# Designing an antibody against peptide methionine sulfoxide reductase MsrA

The target, MsrA: MTTHAAATTAAATASATASANPSATDTITLGGGCFWCTEAVYERVKGVLAVESGYCNGPVKNPTYEQVCSGDTGHAEVVRVEFGTAQITLREVLEIFFVIHDPTTLNRQGNDAGTQYRSGIYFHDAAQQAVAREVLAEVDAHHGGRAVTELLPEQNYSRAEAYHQHYFANHPNQGYCAMVVAPKVEKFRKTFASKVQPA

The starting antibody Fv, with its heavy chain (HC) and light chain (LC) each numbered sequentially: VH: QVQLQESGPGLVKPSETLSLTCSISGVSIDDLTSSWIRQSPGKGLEWIGYIRLSIFINYNPSLKSRLTISVDTSKNQFSLKITSVTAADTAVYYCASGIFDDGYGLEYWGQGTPVTVSS VL: EIVLTQSPATLSVSPGGRASLSCRASQSIYNYLSWYQQKPGQAPRLVIYGASNRATDISPRFSGSRSGTDFNLTISRMQSGDFAVYFCQQLLRLPRTFGQGTKLEIK

Computed backbone of the complex, before any changes:
């Protein structure tokens, strides 16, 4: 009577070819320092459907936040950003990324030092790699050749603990959120006013 | 209504600098990727380059050494300079911009301004 | 650099007829292709973006399609305002090249 294999295969194939199709979605993984910061920005972007904080591109499997904070896991703090390609392009997602974080500081973002805070684009397919390479080259030229953002396939992704998800939305007055996260959100709002999702 | 309008001299002497400005109304330039395109009589369209937020800039490699594209957000304008011009730079020059970035094409166009390079 | 080859160079169609214009990319550009219409003395006008999506205020008589690196623009029930030169442009890689154009003229 019923097999689900064909439907699952078709959905996976459709997802891999995301483009200007009105219902098409795409997902990319970005490391721009503390994932509370990047999450807070992307969950406010028109056309972003979901944002998940996590860890990737280190060898340790299923790390805890405390392990990642040690700097010994090799992981970056990241967000997976799912977006509707008819409402926002991958290029626009990457433009926001490069405006809201400093891509020139090796293994550091502001006062957050460690390999977990490194700048990185972790792509899911070759089309994303091509777009990201072009955007990164422009950013690098703008910074006089000093960009250090890595561009790699996403590997060994783990979802961060539930209490990290939507952290800024749930704790806007927490000290780090008020001093570090909120200014990045405000920079996003100022620079990309037309892309701000209504409250 | 979004409108783009090119301005600048229509005649430029060889070896001098071609300089054009595009004024945008009806939308903030910060919401656009803004491009220069040229068209020689009887020929196709040639992409010159684009600018977004003064950060994201790219040029046609064939012209890159002679090009500068810049933006003035306070005036809602962007500009083109081509140095050391020759007769090969004679064309109609268009400014064109898109709200959804280059991936979705150039929705807004200026009327075009002819530029002749001649002694 | 990605070369876009348009064919035919000129296409003659009677009013009310159907036109099919081709654009072939020299390498994969996925759906990063747009079509423009240019009438004499006018700037180009965006018709199709993302290979198959109609731009604002473009008649449903216009449709775009992709098969691999081959792209087509189809215009049904040709009207007098549809006779123009049509260009494709790829938007994946630098430089953002245009095809050489297809002139669509009255038969």
């Amino acid at each position: 009577m019923t097999t689900h294999a064909a439907a699952t295969t078709a959905a996976a194939t459709a997802s891999a070819t995301a483009s200007a199709n009105p219902s098409a979605t795409d997902t990319i993984t970005l490391g721009g320092g503390c994932f509370w910061c990047t999450e807070a920005v992307y969950e406010r972007v028109k056309g972003v459907l979901a944002v998940e904080s996590g860890y990737c591109n280190g060898p340790v499997k299923n790390p805890t936040y405390e392990q990642v904070c040690s700097g010994d896991t090799g992981h970056a703090e990241v967000v997976r950003v799912e977006f509707g390609t008819a409402q926002i392009t991958l290029r626009e997602v990457l433009e926001i990324f490069f405006v809201i974080h400093d891509p020139t500081t090796l293994n550091r973002q502001g006062n957050d030092a460690g390999t977990q805070y490194r700048s990185g684009i972790y792509f899911h397919d070759a089309a994303q790699q091509a777009v990201a390479r072009e955007v990164l080259a422009e950013v690098d030229a703008h910074h006089g050749g000093r960009a250090v953002t890595e561009l790699l396939p996403e590997q060994n992704y783990s979802r961060a603990e539930a209490y990290h998800q939507h952290y800024f939305a749930n704790h806007p007055n927490q000290g780090y959120c008020a001093m570090v996260v909120a200014p990045k959100v405000e920079k996003f709002r100022k620079t990309f006013a037309s892309k701000v999702q209504p409250a | 209504q979004v409108q783009l309008q090119e301005s600048g001299p229509g005649l430029v002497k060889p070896s001098e600098t071609l300089s054009l400005t595009c004024s945008i109304s009806g939308v903030s330039i910060d919401d656009l990727t803004s491009s220069w395109i040229r068209q020689s009589p009887g020929k196709g369209l040639e992409w010159i380059g684009y600018i977004r937020l003064s950060i994201f800039i790219n040029y046609n490699p064939s012209l890159k050494s002679r090009l500068t594209i810049s933006v003035d957000t306070s005036k809602n304008q962007f500009s083109l300079k081509i140095t050391s011009v020759t007769a090969a730079d004679t064309a109609v020059y268009y400014c064109a911009s898109g709200i959804f970035d280059d991936g979705y094409g150039l929705e807004y166009w200026g009327q075009g301004t002819p530029v002749t390079v001649s002694s | 650099e990605i070369v876009l080859t348009q064919s035919p160079a000129t296409l003659s169609v009677s009013p009310g007829g159907r036109a099919s214009l081709s654009c072939r990319a020299s390498q994969s550009i996925y759906n990063y292709l747009s079509w423009y219409q240019q009438k004499p003395g006018q700037a180009p006008r965006l018709v199709i973006y993302g290979a198959s999506n109609r731009a604002t205020d473009i008649s449903p008589r216009f449709s775009g399609s992709r098969s691999g690196t081959d792209f087509n623009l189809t215009i049904s029930r040709m009207q007098s305002g549809d006779f123009a030169v049509y260009f494709c442009q790829q938007l994946l890689r630098l430089p953002r090249t245009f095809g050489q154009g297809t002139k669509l003229e009255i038969k």

All structures and outcomes here are computed rather than measured, with each predicted complex judged at its interface.

## The CDR2 loops

The first design changes HC Arg52, which forms a salt bridge with target Glu95, to Pro. Is the antibody predicted to become less sticky?

Prediction: Yes, much less sticky. No reliable binding arrangement emerges, probably because proline cannot pair with the glutamate and also constrains the loop's backbone. The starting sequence remains the working design.

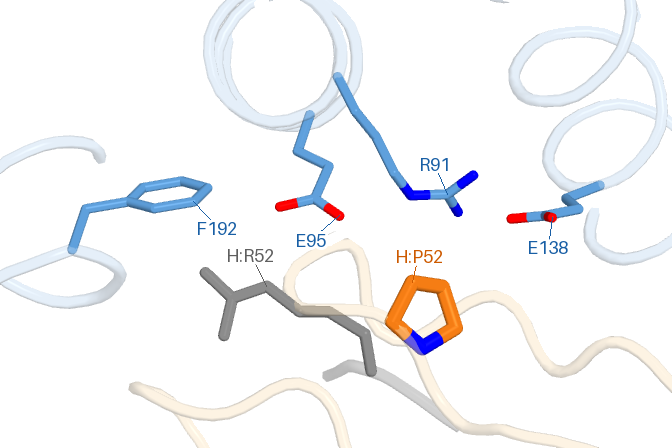
HC Arg52 to Pro, laid onto the earlier pose near target Arg91, Glu95, Glu138 and Phe192, with the old side chain gray, the new one orange and target residues blue. In every panel, a dashed line is a polar contact in that particular model; only those that persist from model to model count as bonds in the text.

LC Asn53 has no consistent contact with the target. Is LC Asn53 to Lys expected to strengthen binding?

Prediction: No, binding gets weaker, and Asn stays. The model cannot place this variant with confidence. With no steady contact to lose, the cause is unclear.

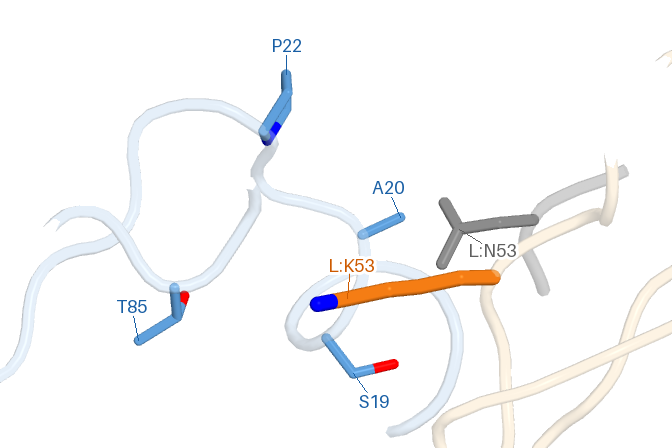
LC Asn53 to Lys, with target Ser19, Ala20, Pro22 and Thr85.

## HC CDR3 and CDR2

HC Asp102, in CDR3, also lacks a steady partner on the target. What is the predicted verdict on HC Asp102 to Asn: tighter, looser or the same?

Prediction: Much tighter, and this becomes the working design. The antibody shifts on the target, yet Asn makes no lasting contact either, so direct contacts do not explain the gain. Removing a negative charge may ease the approach to a surface rich in glutamates.

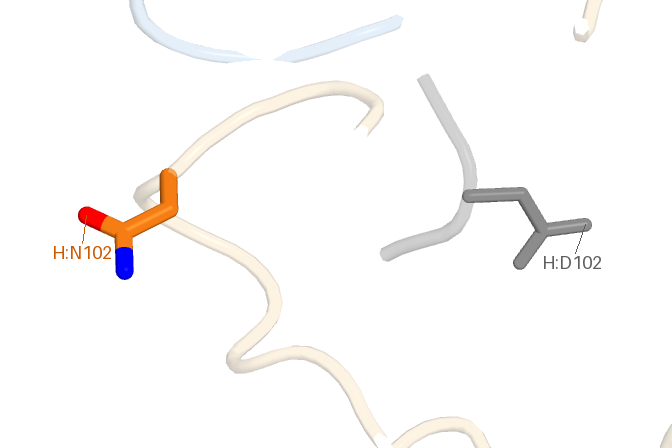
HC Asp102 to Asn, with the old binder laid onto the new pose and no target residue close enough to draw.

In CDR2, HC Phe56 rests against the target's helical residues Glu95, Phe98, Val99, Val135 and Val139. What is the expected outcome of HC Phe56 to Trp?

Prediction: Probably greatly diminished binding, so Phe stays. No dependable pose is found. This largely hydrophobic site seems to fit a phenyl ring, with too little room for the larger indole.

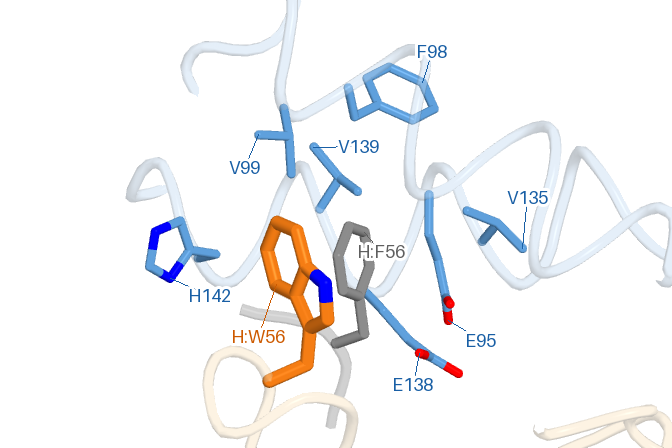
HC Phe56 to Trp, among target Glu95, Phe98, Val99, Val135 and Val139.

## LC CDR1 and CDR3

LC Ser28, in CDR1, does not regularly touch the target. With LC Ser28 to Gly, does the modelled antibody become less sticky?

Prediction: No, it is about equally sticky. Gly makes no steady contact either, suggesting that this side chain matters little. The working design keeps Ser.

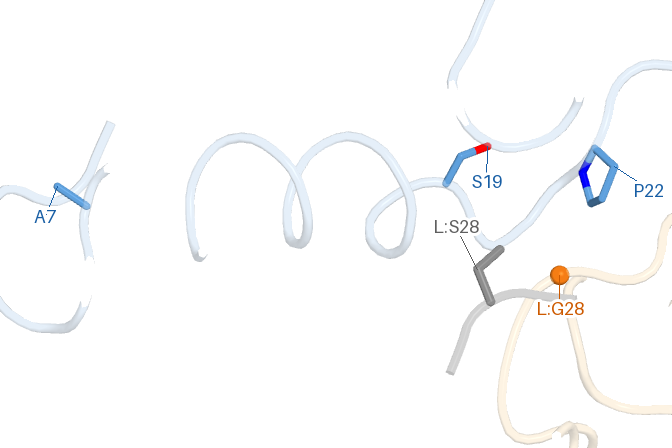
LC Ser28 to Gly, with target Ala7, Ser19 and Pro22.

LC Arg96, in CDR3, forms a salt bridge with target Glu134 but also lies near the like charge of target Arg91. Is LC Arg96 to Asp predicted to strengthen binding?

Prediction: No, binding gets far weaker, and Arg stays. Asp finds no stable partner and the antibody shifts. HC Tyr50 loses its hydrogen bonds to target Arg91 and Glu138, and HC Asn58 its packing on Glu138, while HC Asp101 and HC Tyr104 meet target Ser194. Repulsion from the target's Glu134 may outweigh any relief near Arg91.

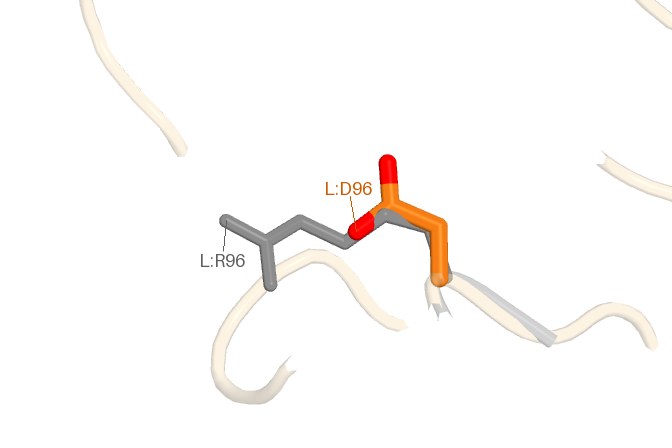
LC Arg96 to Asp, with the old binder laid onto the new pose and no target residue within drawing range.

Back in CDR1, LC Tyr30 lies against target Ala127. Is binding expected to be tighter, looser or the same after LC Tyr30 to Lys?

Prediction: Tighter, and the replacement joins the working design. Lys forms salt bridges with target Asp26 and Asp125, and LC Tyr32 gains a hydrogen bond to the backbone of target Leu90. A flexible, positive side chain appears to suit these aspartates better than an aromatic ring does.

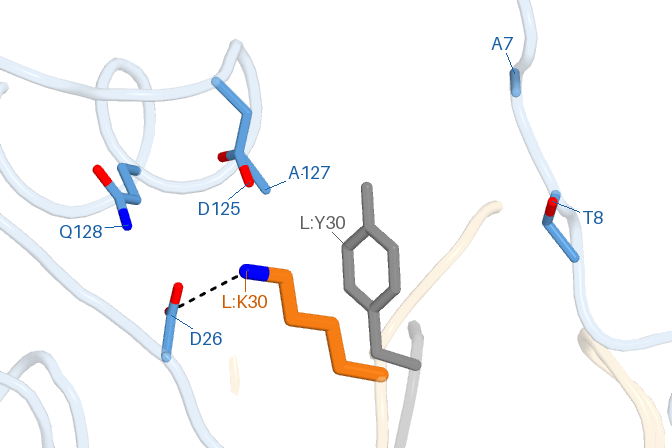
LC Tyr30 to Lys, near target Asp26, Asp125 and Ala127.

## The CDR3 loops

HC Asp101 forms a salt bridge with target Lys46. What outcome is expected from HC Asp101 to Gly?

Prediction: Probably improved binding, and Gly is carried forward. The salt bridge goes, and the glycine backbone hydrogen-bonds to target Glu92. Shedding an acidic side chain may let the loop settle against this glutamate, which would be worth more than the lost charge pair.

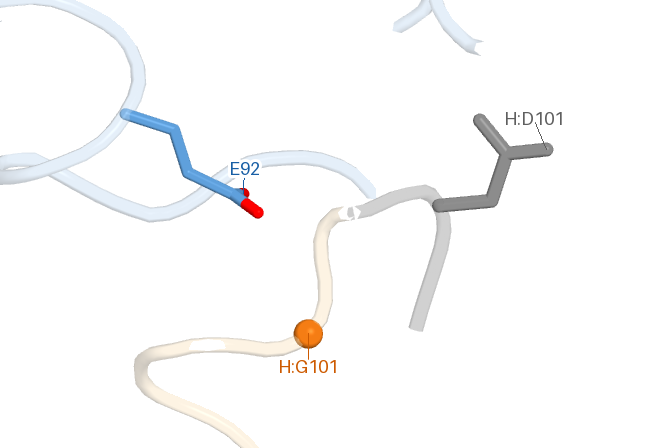
HC Asp101 to Gly beside target Glu92, with the old binder laid onto the new pose.

LC Arg93 packs against target Ala130 and Glu134 and makes a salt bridge with the latter. Does LC Arg93 to His leave the antibody less sticky in the model?

Prediction: Yes, less sticky, so Arg stays. His only grazes those residues, and LC Tyr32 loses its bond to target Leu90. LC Arg96 takes up a salt bridge with target Glu134, apparently without making up the loss. Histidine is shorter and mostly neutral, which likely makes it a poor stand-in.

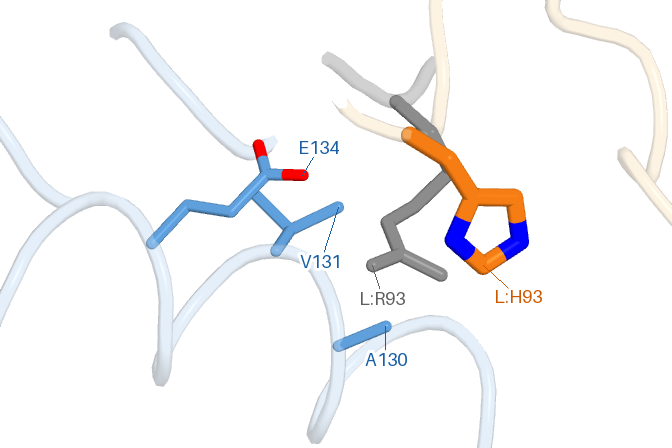
LC Arg93 to His, with target Ala130, Val131 and Glu134.

## The HC loops along the target helices

In the current working design, HC Phe56 still sits against target Glu95, Phe98, Val99, Val135 and Val139. Is HC Phe56 to Trp expected to strengthen binding in this setting?

Prediction: No, binding again gets far weaker, and Phe is retained. Of those partners, Trp keeps only Glu95 and Val139. The pose shifts, and HC Tyr50 loses its hold on target Arg91 and its hydrogen bond to Glu138. HC Arg52 gains a salt bridge with target Glu92, and LC Lys30 packs against target Asp26, but the overall picture again suggests an oversized ring.

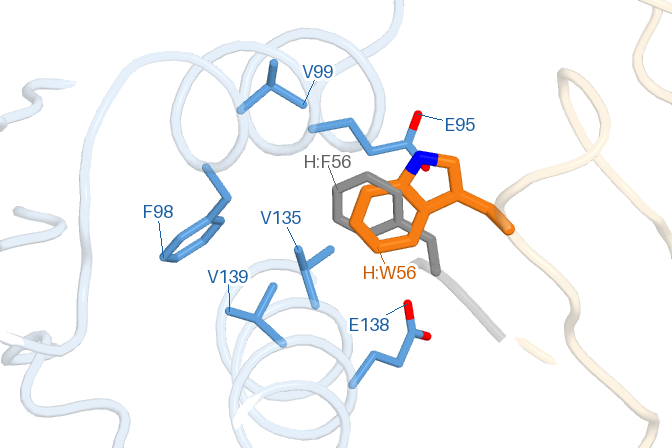
HC Phe56 to Trp, with target Glu95, Phe98, Val99, Val135, Glu138 and Val139.

HC Gly105, in CDR3, has no regular target contact. What is the computed verdict on HC Gly105 to Ala: tighter, looser or the same?

Prediction: About the same, and Gly stays. Ala gains no steady partner. HC Tyr104 adds a hydrogen bond to target Glu95, while HC Tyr50, HC Phe56 and LC Tyr32 lose contacts with target Arg91, Val99 and Leu90, respectively. These changes may roughly cancel.

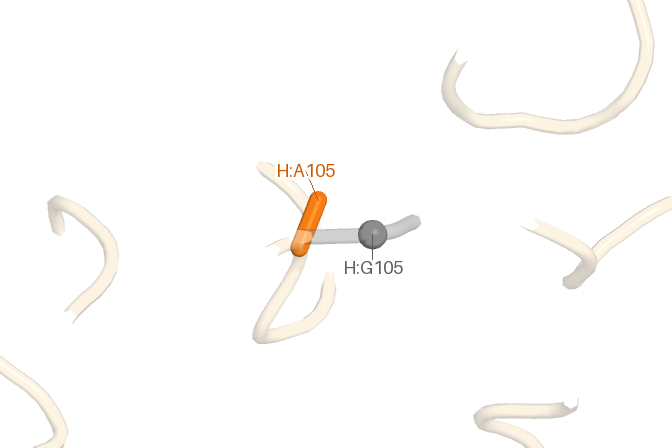
HC Gly105 to Ala, with no target residue near enough to show.

HC Arg52 now packs against target Phe192 as well as pairing with Glu95. What is the expected outcome of HC Arg52 to Pro here?

Prediction: Probably diminished binding, so Arg remains. Pro only brushes target Glu95, and the antibody moves. HC Asp30, HC Asp31 and HC Tyr50 gain hydrogen bonds to target Lys195, Ser194 and Glu95, respectively. However, HC Tyr50 loses its bond to target Glu138, HC Leu53 its packing on target Thr191, and HC Phe56 its packing on target Glu95. Both proline designs suggest that arginine helps anchor this loop.

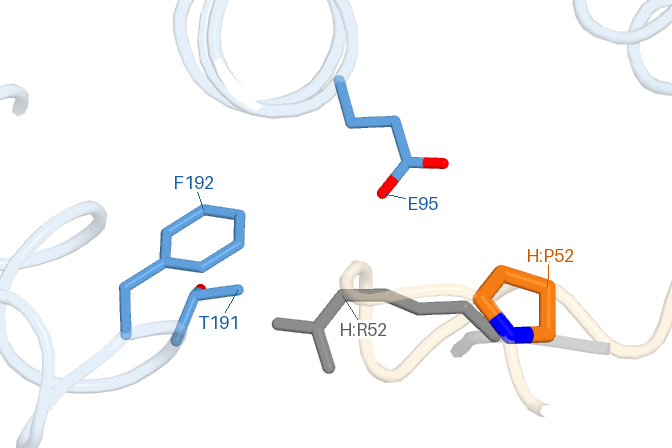
HC Arg52 to Pro, with target Glu95, Thr191 and Phe192.

## Beside the target's loops

LC Asn53 now lightly touches target Asn21 and Ala86. With LC Asn53 to Leu, is the antibody predicted to be less sticky?

Prediction: No, about equally sticky, and Asn is kept. Leu packs against target Ala86, but that small hydrophobic contact seems to add little.

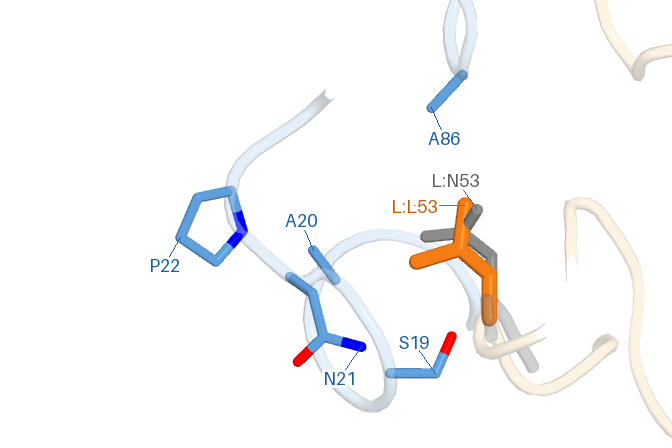
LC Asn53 to Leu, near target Asn21, Pro22 and Ala86.

HC Ile99, in CDR3, makes glancing contact with target Ser194. Does HC Ile99 to Leu strengthen the modelled binding?

Prediction: No, binding stays about the same, and Ile stays. Leu just reaches target Glu92, while HC Arg52 and HC Phe56 lose their packing against target Phe192 and Phe98, respectively. Neither isomer engages the target much, which may explain the tolerance.

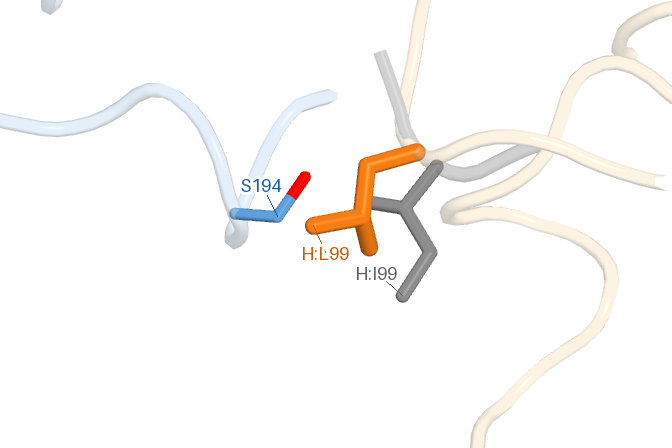
HC Ile99 to Leu, beside target Ser194.

HC Phe100 lies against target Ile88, Glu92 and Lys195. Is predicted binding tighter, looser or the same with HC Phe100 to Lys?

Prediction: About the same, and the working design keeps Phe. Lys retains only the packing on target Lys195, and HC Tyr50 stops packing against target Arg91. The contacts do not explain why these losses cost so little.

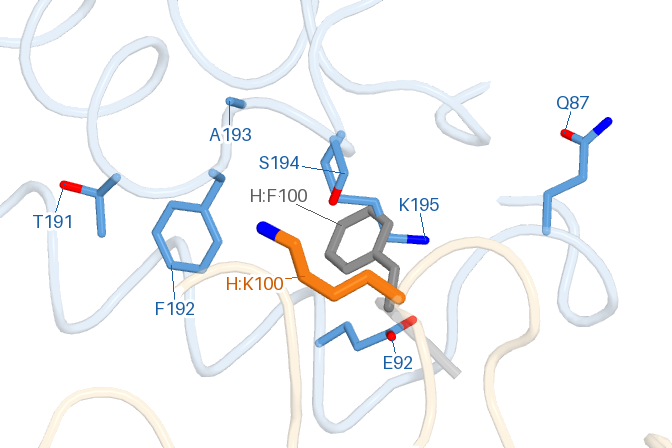
HC Phe100 to Lys, with target Gln87, Glu92, Phe192 and Lys195.

## The whole interface

The best design carries HC Asp102 to Asn, LC Tyr30 to Lys and HC Asp101 to Gly. It is predicted to bind far better than the starting antibody, and its interface is modelled with confidence.

Its sequence: VH: QVQLQESGPGLVKPSETLSLTCSISGVSIDDLTSSWIRQSPGKGLEWIGYIRLSIFINYNPSLKSRLTISVDTSKNQFSLKITSVTAADTAVYYCASGIFGNGYGLEYWGQGTPVTVSS VL: EIVLTQSPATLSVSPGGRASLSCRASQSIKNYLSWYQQKPGQAPRLVIYGASNRATDISPRFSGSRSGTDFNLTISRMQSGDFAVYFCQQLLRLPRTFGQGTKLEIK

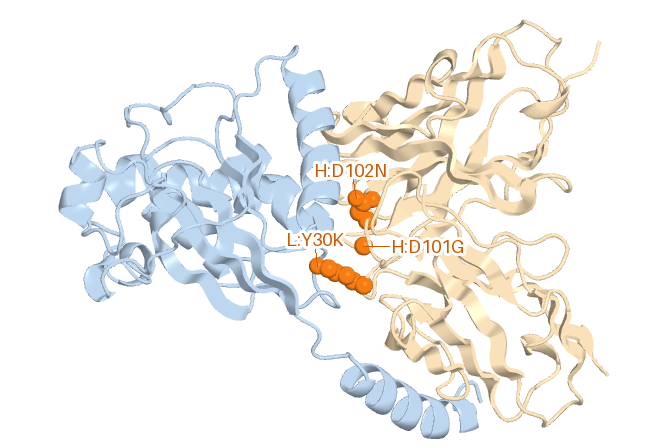
The final complex, with the target pale blue, the binder pale orange and the side chains that differ from the start as orange spheres.

The predictions favor long, positive side chains facing the target's acidic residues: HC Arg52 at Glu95, LC Arg93 at Glu134, and LC Lys30 at Asp26 and Asp125. They also prefer Arg to Asp at LC 96, despite the nearby target Arg91. In HC CDR3 they favor neutral residues over aspartates, with Gly101 offering its backbone to target Glu92 and HC Asn102 helping indirectly.

The hydrophobic site formed by target Phe98, Val99, Val135 and Val139 favors the ring of HC Phe56. Around it, HC Tyr50 hydrogen-bonds to target Arg91 and Glu138, and HC Asn58 to target Glu138, although neither binder position is varied here. The replacements tried at LC 28 and HC 99, 100 and 105 make little predicted difference, as does Leu at LC 53.

The predictions argue against extra bulk from Trp at HC 56, Pro at HC 52, the shorter His at LC 93, a reversed charge at LC 96, and Lys at LC 53.